# Varying an antibody against elongation factor 1-beta

The surface this antibody covers is made of a few strands and the loops that adjoin them. One loop and its flanking strand ends are mostly hydrophobic, while the neighboring stretches mix an aromatic side chain with small polar and charged ones. The surface belongs to elongation factor 1-beta from a Candidatus Bathyarchaeota archaeon, and the binder is an Fv, a pair of heavy-chain (HC) and light-chain (LC) variable domains.

Target: MPAMRRSNYLAMRKMPRLRPTLQMSKVRLHRTIEKIQLTKVLVSIKIFPSDTTTDMNVLKDKVRKTLEGKASIYKYEEEPVAFGLVALIAHVLVPEEVQGRMDEVEDLLKQTDGVSEVQVMVSRRIA

Starting design: VH: EVQLVESGGGLVQPGGSLRLSCAASGFTISSDAIHWVRQAPGKGLEWVAGIDLKRGTTYYADSVKGRFTISADTSKNTAYLQMNSLRAEDTAVYYCARMVFIRGILVAYWGQGTLVTVSS VL: DIQMTQSPSSLSASVGDRVTITCRASQDVYFFLAWYQQKPGKAPKLLISWKNRLQSGVPSRFSGSGSGTDFTLTISSLQPEDFATYYCQQALGGLLTFGQGTKVEIK

Structure prediction before any mutation:
Amino acid sequence: MPAMRRSNYLAMRKMPRLRPTLQMSKVRLHRTIEKIQLTKVLVSIKIFPSDTTTDMNVLKDKVRKTLEGKASIYKYEEEPVAFGLVALIAHVLVPEEVQGRMDEVEDLLKQTDGVSEVQVMVSRRIA
Amino acid sequence: EVQLVESGGGLVQPGGSLRLSCAASGFTISSDAIHWVRQAPGKGLEWVAGIDLKRGTTYYADSVKGRFTISADTSKNTAYLQMNSLRAEDTAVYYCARMVFIRGILVAYWGQGTLVTVSS
Amino acid sequence: DIQMTQSPSSLSASVGDRVTITCRASQDVYFFLAWYQQKPGKAPKLLISWKNRLQSGVPSRFSGSGSGTDFTLTISSLQPEDFATYYCQQALGGLLTFGQGTKVEIK
């Protein structure tokens, strides 16, 4: 149901003469797809650069590449923390159904060049 | 080689003024932060003031706020601490310090210290 | 306004002893805790940064540990050159705060 998210809803409403069995199958499939799309967790991860002079745009680019295919980046924030160091806060959407994905994301970020430490902050399920 | 050299300490009477200098070499202070830390005889380390030239901000410990002013002259690569209304409890060795992260390790540079004695 | 409390304020020990010094912050300082050694008449020397990262040239008998608000400096086997005063330090938010110091004396 790609580019037809709205059309899928409209198609269901405008199919008055579908066989009941076929119509019920389309409704159950649509509800299953919606449940899958609602099973993500928003996680805030504080990323500490290794250098006081780190270019934050370069770091954001490295983080984006590191997380490609694993988690979606919702937004970034920057927080001055100590000795001129600025932490990058990445707010990421992590698939809840993939076991161990959050641990994988944390480990990949810790291994990213120019990253000294990461700290996973409080997470929230997307409602 | 990074070096910090303090100067301007000496004997001064209560209520007097003194200006300390911190001459930097081996790095440029215009993009950096410089701190003053003092140590009274037989006592521990006390942070006094800081200047963050990158952000254009100054910070003061409550014990010196309103009496001390930190500043810098980037053309001379030198930071200053103007100390006014001096009190006996300001008697200490004054250090300037630079602290920065490089490749995940804190690098700390300290000057040799300059003694300020506030006594009648 | 983070306060740093060191314990003990002084201790006596013999060469070869294991020495433990603690530092408590009034709030979470994350990884921004450093330990310094100072000998009389000299500027402080940085031993450990980022709570547990040893500085170049510092002997491996020094170690740092802890998390959140409670941190520990350990000297596994005290040597004659280790008799000094030790300070913890945090720098969260651009302000520096030192603990009051721990004097390690020869017994």

Nothing here was measured: all structures and outcomes came from computational prediction. Residues marked HC or LC belong to the binder and unmarked ones to the target, numbered sequentially along each chain rather than by an antibody scheme. Each variant was built on and compared with the template, the best design up to that point.

## LC F32->L

LC F32, in CDR-L1, lay against a hydrophobic patch formed by F48, V81, A82 and L85. Relative to the template, LC F32->L made the predicted interaction neither stronger nor weaker, and it was not kept.

Leucine held on to V81 alone, and LC W50 lost touch with E117, while HC R55 picked up V86. A smaller hydrophobic residue seemed tolerable here, although the thinner packing does not explain why it cost so little.

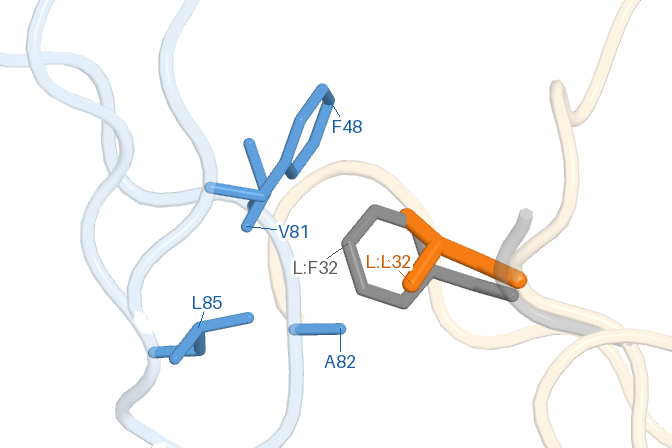
LC F32->L beside target F48, V81, A82 and L85, with the old side chain in gray, the new one in orange and the target's residues in blue. In every panel, a dashed line is a polar contact in that particular model; the description keeps to bonds found in a majority of the models.

## LC Y30->D

Also in CDR-L1, LC Y30 rested on Q119. Given LC Y30->D, the binder was predicted to bind the target better, and this variant became the template.

The aspartate only grazed K46, F48 and Q119, and LC W50 slipped off S116. Such light contacts hardly account for the gain, but a negative charge near the positive K46 may have suited this edge of the site better than an aromatic ring.

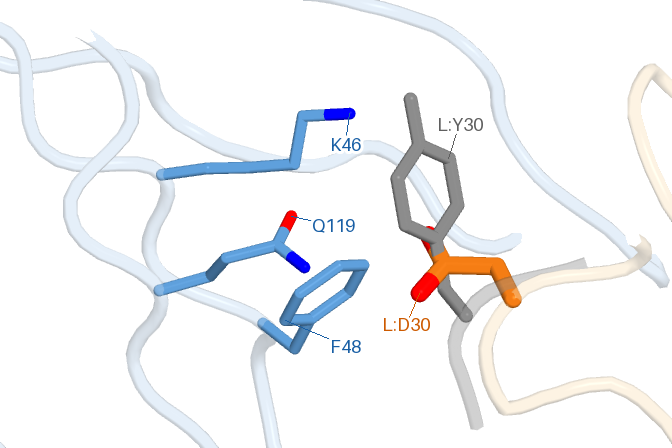
LC Y30->D with target K46, F48 and Q119.

## LC A91->S

LC A91, in CDR-L3, was one of several binder residues gathered around F83 in the target's hydrophobic loop. For the LC A91->S variant, the modelled interface bound about as well as before, so the template stayed as it was.

Serine touched F83 just as alanine had. It adds only a hydroxyl, which apparently fitted without finding a new partner on the target.

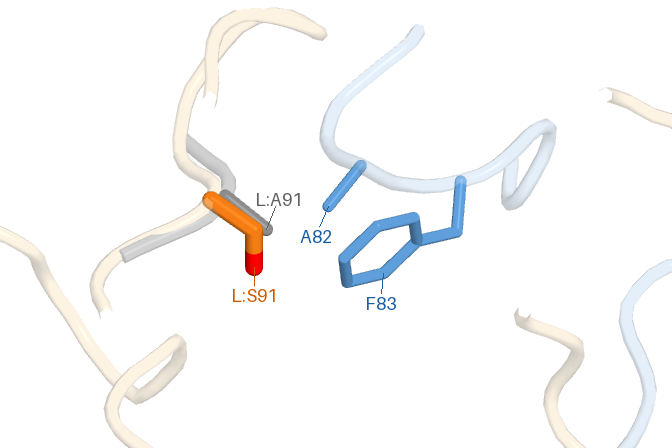
LC A91->S with target A82 and F83.

## HC M99->F

HC M99 met the same F83 from the base of CDR-H3. Once HC M99->F was introduced, the predicted interaction strengthened, and the change was carried forward.

The partner was still F83, so the difference probably lay in the quality of the contact. A phenyl ring is broader and more rigid than methionine, and it can meet another aromatic ring with less flexibility to give up.

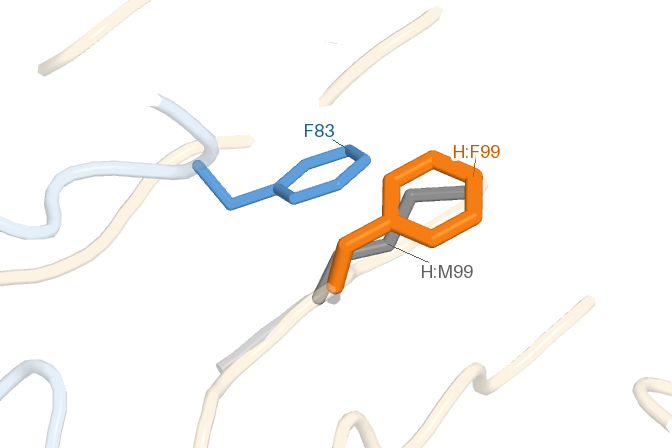
HC M99->F with target F83.

## LC A91->R

This variant replaced the small LC A91, still against F83, with a long, positively charged side chain. The computed outcome of LC A91->R was a severely destabilized complex, and the change was discarded.

The binder could no longer be placed on the target with confidence, so there were no reliable new contacts to read. Since alanine and serine both fitted, the likely problem was too much bulk, and a charge, in a tight hydrophobic space.

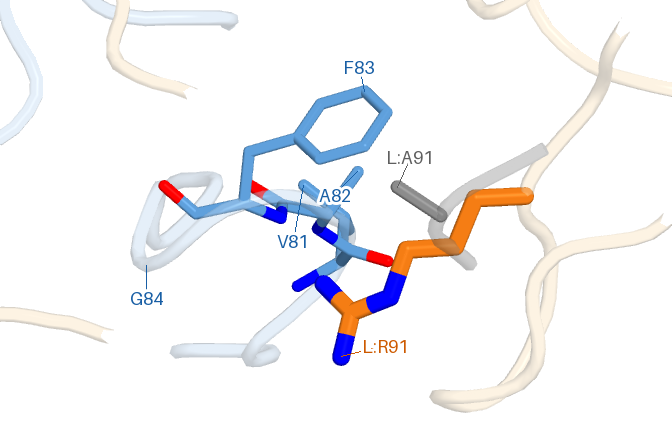
LC A91->R with target V81, A82, F83 and G84.

## HC A33->T/LC A91->S

HC A33, in CDR-H1, had no consistent contact with the target, whereas LC A91 touched F83. Relative to the template, HC A33->T/LC A91->S made the predicted interaction stronger, and both changes were kept.

HC T33 now reached F83, and LC S91 stayed against it. HC H35 also joined the group around that ring, and HC F101 gained A82, suggesting a more complete pocket for the loop. The serine alone had made little difference on an earlier template, which hints at a role for the threonine. But the threonine was never tried alone, so the gain belongs to the pair.

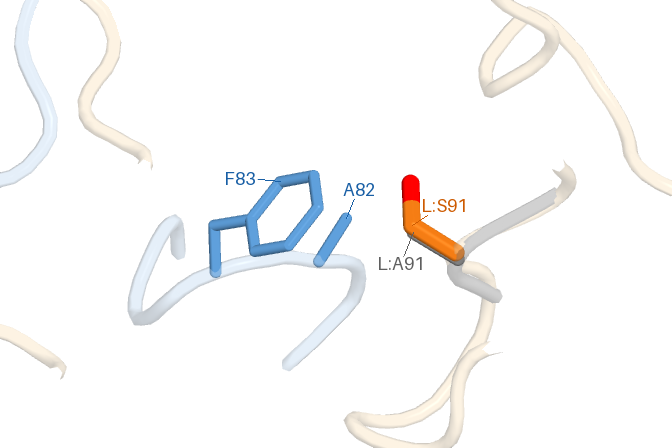
LC A91->S, one of this variant's two changes, with target A82 and F83.

## HC F101->Y

HC F101, in CDR-H3, spanned two target loops, packing against D51, A82, F83 and L85 while its backbone hydrogen-bonded to T52. With HC F101->Y, the binder was expected to bind much as before, and the phenylalanine stayed.

Tyrosine preserved the bonds to T52 and the packing on D51, F83 and L85. It missed A82, and LC F32 lost L85. The shared ring probably did most of the work, with the hydroxyl adding nothing evident.

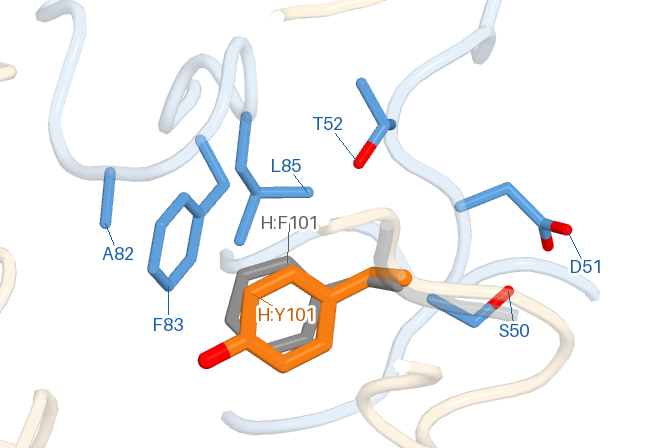
HC F101->Y with target S50, D51, T52, A82, F83 and L85.

## LC D30->E

In the template as it then stood, LC D30 formed a salt bridge with K46. For the LC D30->E variant, the interface was predicted to bind better, making it the new template.

Glutamate kept the salt bridge, though it also came close to the like-charged E79. Its extra methylene may have let it meet the lysine at a more comfortable distance or angle, enough to outweigh that repulsion. Both acids fit the idea that this position benefits from complementing K46.

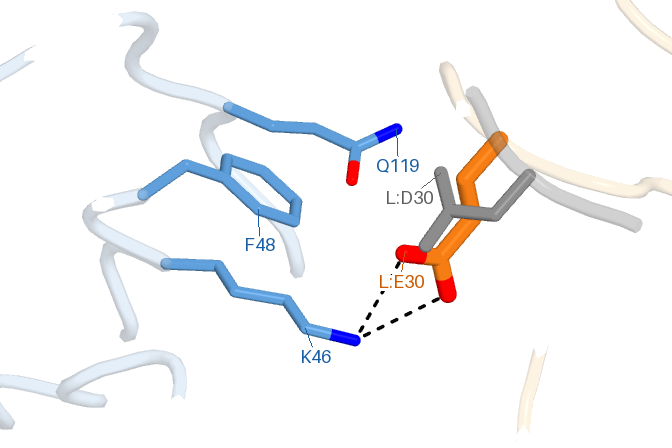
LC D30->E with target K46, F48 and Q119.

## LC W50->V

LC W50, in CDR-L2, stretched across F48, L85, S116 and E117. Once LC W50->V was introduced, the modelled interaction weakened sharply, and the tryptophan was retained.

Valine made no lasting contact with the target, and the packing of HC F101 on A82 and of LC F32 on L85 went too. A new salt bridge from LC K51 to E117 and a contact between HC R55 and V86 did not compensate. Valine is hydrophobic, but it was probably far too short to bridge these strands as the broad indole had.

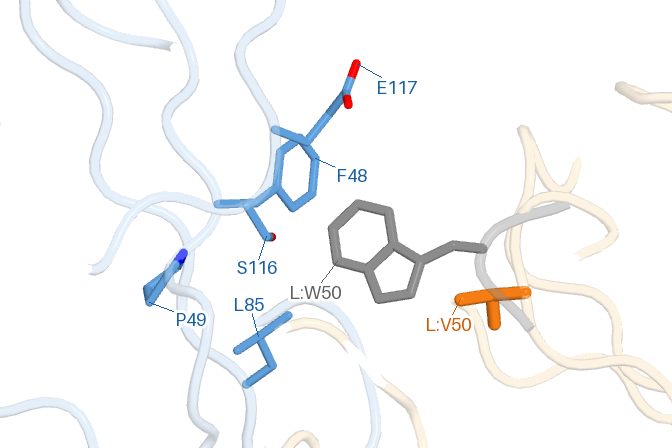
LC W50->V with target F48, P49, L85, S116 and E117.

## LC R53->G

Further along CDR-L2, LC R53 hydrogen-bonded to S116, including its backbone, and formed a salt bridge with E117. LC R53->G greatly destabilized the predicted complex and was dropped.

Glycine had no side chain to make these bonds, and the salt bridge between LC E30 and K46 vanished as well, along with the HC F101 contact on A82. LC K51 paired with E117 and LC W50 reached A82, yet neither made up the loss. Arginine likely suited this spot because its guanidinium group supplies charge and hydrogen-bond donors together.

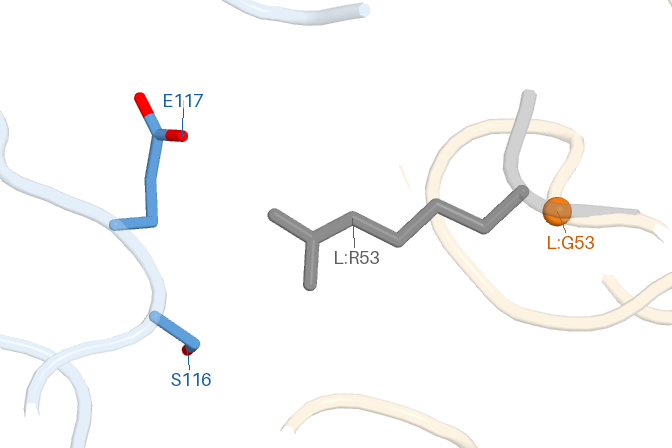
LC R53->G with target S116 and E117.

## HC V100->W/LC F32->W

HC V100, in CDR-H3, sat against T52, and LC F32 covered F48, V81, A82 and L85. Relative to the template, HC V100->W/LC F32->W made the computed interaction far weaker, and neither change was kept.

HC W100 only brushed T52 and F83. LC W32 had the same partners as the phenylalanine, while HC F101 lost A82. The added bulk may have disturbed a close fit, but the contacts do not explain so large a drop, and neither tryptophan can be blamed individually.

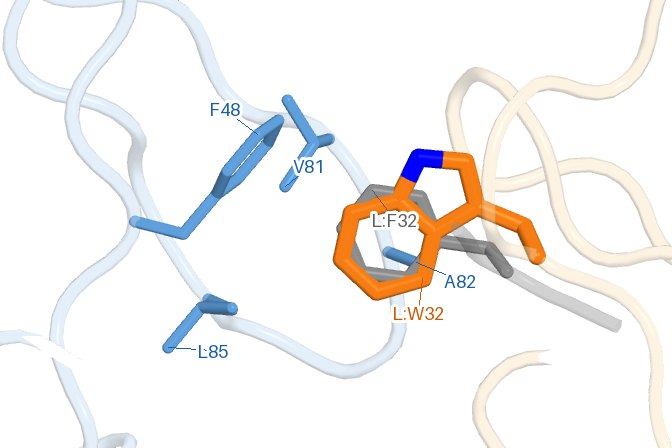
LC F32->W, one of this variant's two changes, with target F48, V81, A82 and L85.

## HC F101->V

Here a short, branched side chain replaced HC F101, which touched D51, A82, F83 and L85 and bonded to T52 through its backbone. Given HC F101->V, the binder was predicted to bind worse, so the template was unchanged.

The backbone bonds survived, but valine packed only against L85. LC W50 traded F48 for F83, HC H35 lost F83 and LC F32 lost L85. Taken with the tolerated tyrosine, this suggests that the position needs an aromatic ring's reach to span both loops.

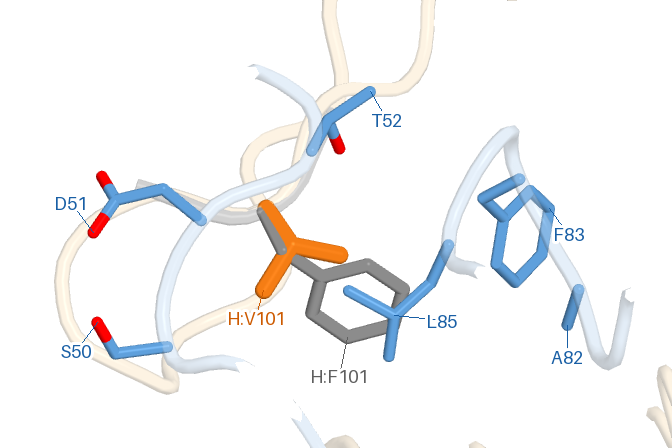
HC F101->V with target S50, D51, T52, A82, F83 and L85.

## HC K54->R

HC K54, in CDR-H2, had no regular partner on the target. For the HC K54->R variant, predicted binding was essentially no different, and the lysine stayed.

Arginine did reach the target, hydrogen-bonding to the backbone of T52 and leaning on T53. At the rim of an interface, such contacts may barely repay the cost of displacing water and ordering a flexible side chain.

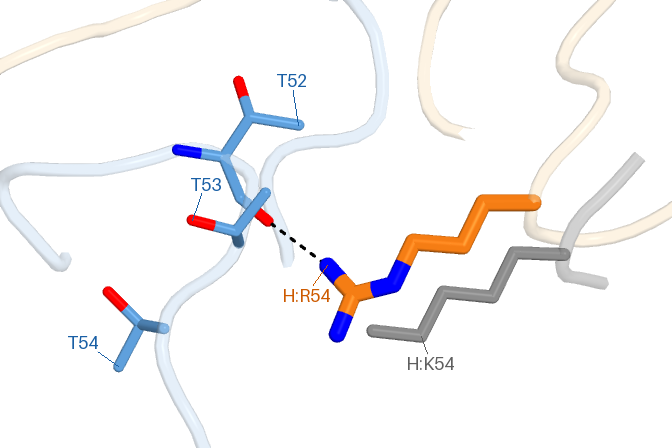
HC K54->R with target T52, T53 and T54.

## HC F99->M/LC R53->Y

This variant restored methionine in place of HC F99, which packed against F83, and replaced LC R53, the partner of S116 and E117. Once HC F99->M/LC R53->Y was introduced, the predicted interaction weakened greatly, and both changes were set aside.

HC M99 still touched F83, but LC Y53 found no stable contact. The interface shifted: LC W50 gained A82 and F83, LC G94 formed a backbone bond with V81, and both HC F101 and LC F32 lost A82. Each change plausibly contributed, since methionine had been the poorer residue earlier and tyrosine, like glycine, lacked arginine's charge. Their shares could not be separated.

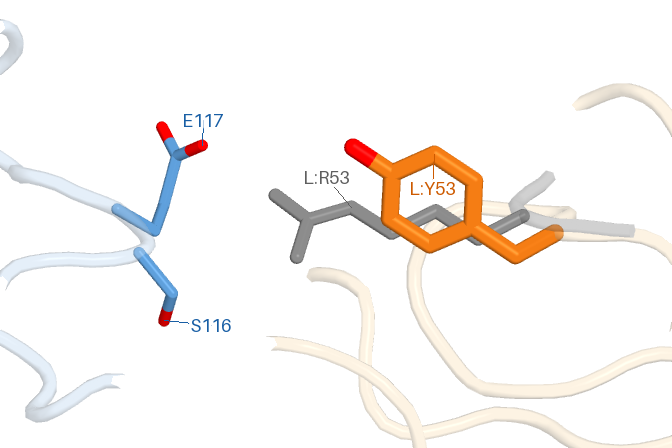
LC R53->Y, one of this variant's two changes, with target S116 and E117.

## HC R103->G

HC R103, in CDR-H3, hydrogen-bonded through its backbone to S50 and D51. HC R103->G left the computed stability of the complex about the same and was not adopted.

Glycine made the same bonds. Main-chain atoms carried this contact, which is probably why the whole side chain could go, in contrast to LC R53.

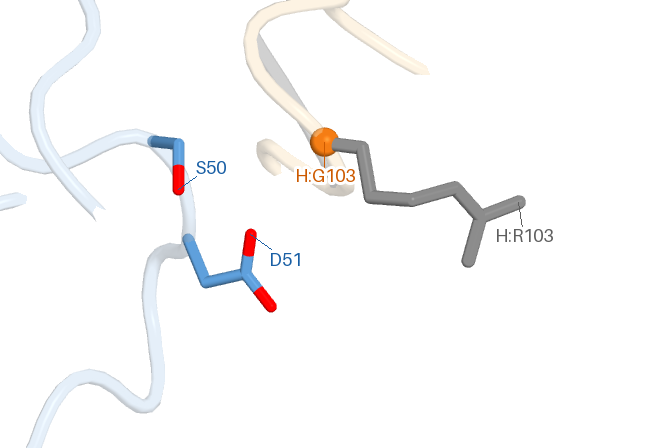
HC R103->G with target S50 and D51.

## The final design

The best design overall was the template established by LC D30->E, differing from the start by HC A33->T/HC M99->F/LC Y30->E/LC A91->S. It was predicted to bind far better than the starting design, with a confidently modelled interface.

Final design: VH: EVQLVESGGGLVQPGGSLRLSCAASGFTISSDTIHWVRQAPGKGLEWVAGIDLKRGTTYYADSVKGRFTISADTSKNTAYLQMNSLRAEDTAVYYCARFVFIRGILVAYWGQGTLVTVSS VL: DIQMTQSPSSLSASVGDRVTITCRASQDVEFFLAWYQQKPGKAPKLLISWKNRLQSGVPSRFSGSGSGTDFTLTISSLQPEDFATYYCQQSLGGLLTFGQGTKVEIK

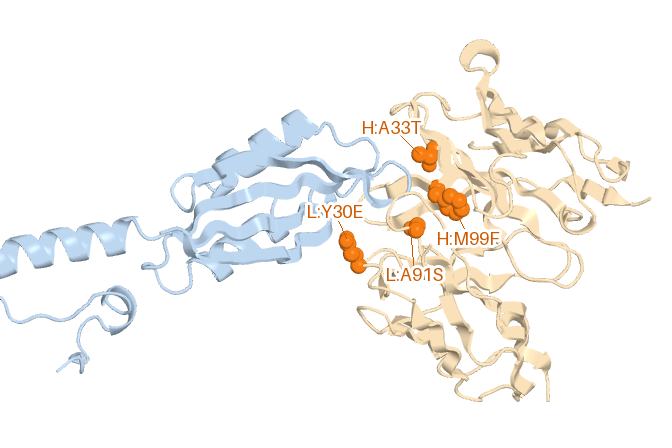
The whole final complex, with the target in pale blue, the binder in pale orange and the side chains that differ from the start as orange spheres.

## What this target wants from a binder

The predictions favor a close-fitting pocket around F83. It was lined by HC T33, H35, F99, F101 and L106 together with LC S91 and L96, and it did best with phenylalanine at HC 99, an aromatic ring at HC 101 and a small residue at LC 91. Next to it, the patch around F48 and L85 favored the broad ring of LC W50, while LC 32 accepted phenylalanine or leucine.

At the polar edges, the predictions favor arginine at LC 53 for S116 and E117, and an acid, preferably glutamate, at LC 30 for K46. The S50 to T52 loop was held largely by the CDR-H3 backbone, leaving some freedom in the side chain at HC 103.

They argue against arginine at LC 91, shrinking LC W50 or HC F101 to valine, giving up LC R53, and placing tryptophans at HC 100 and LC 32 together.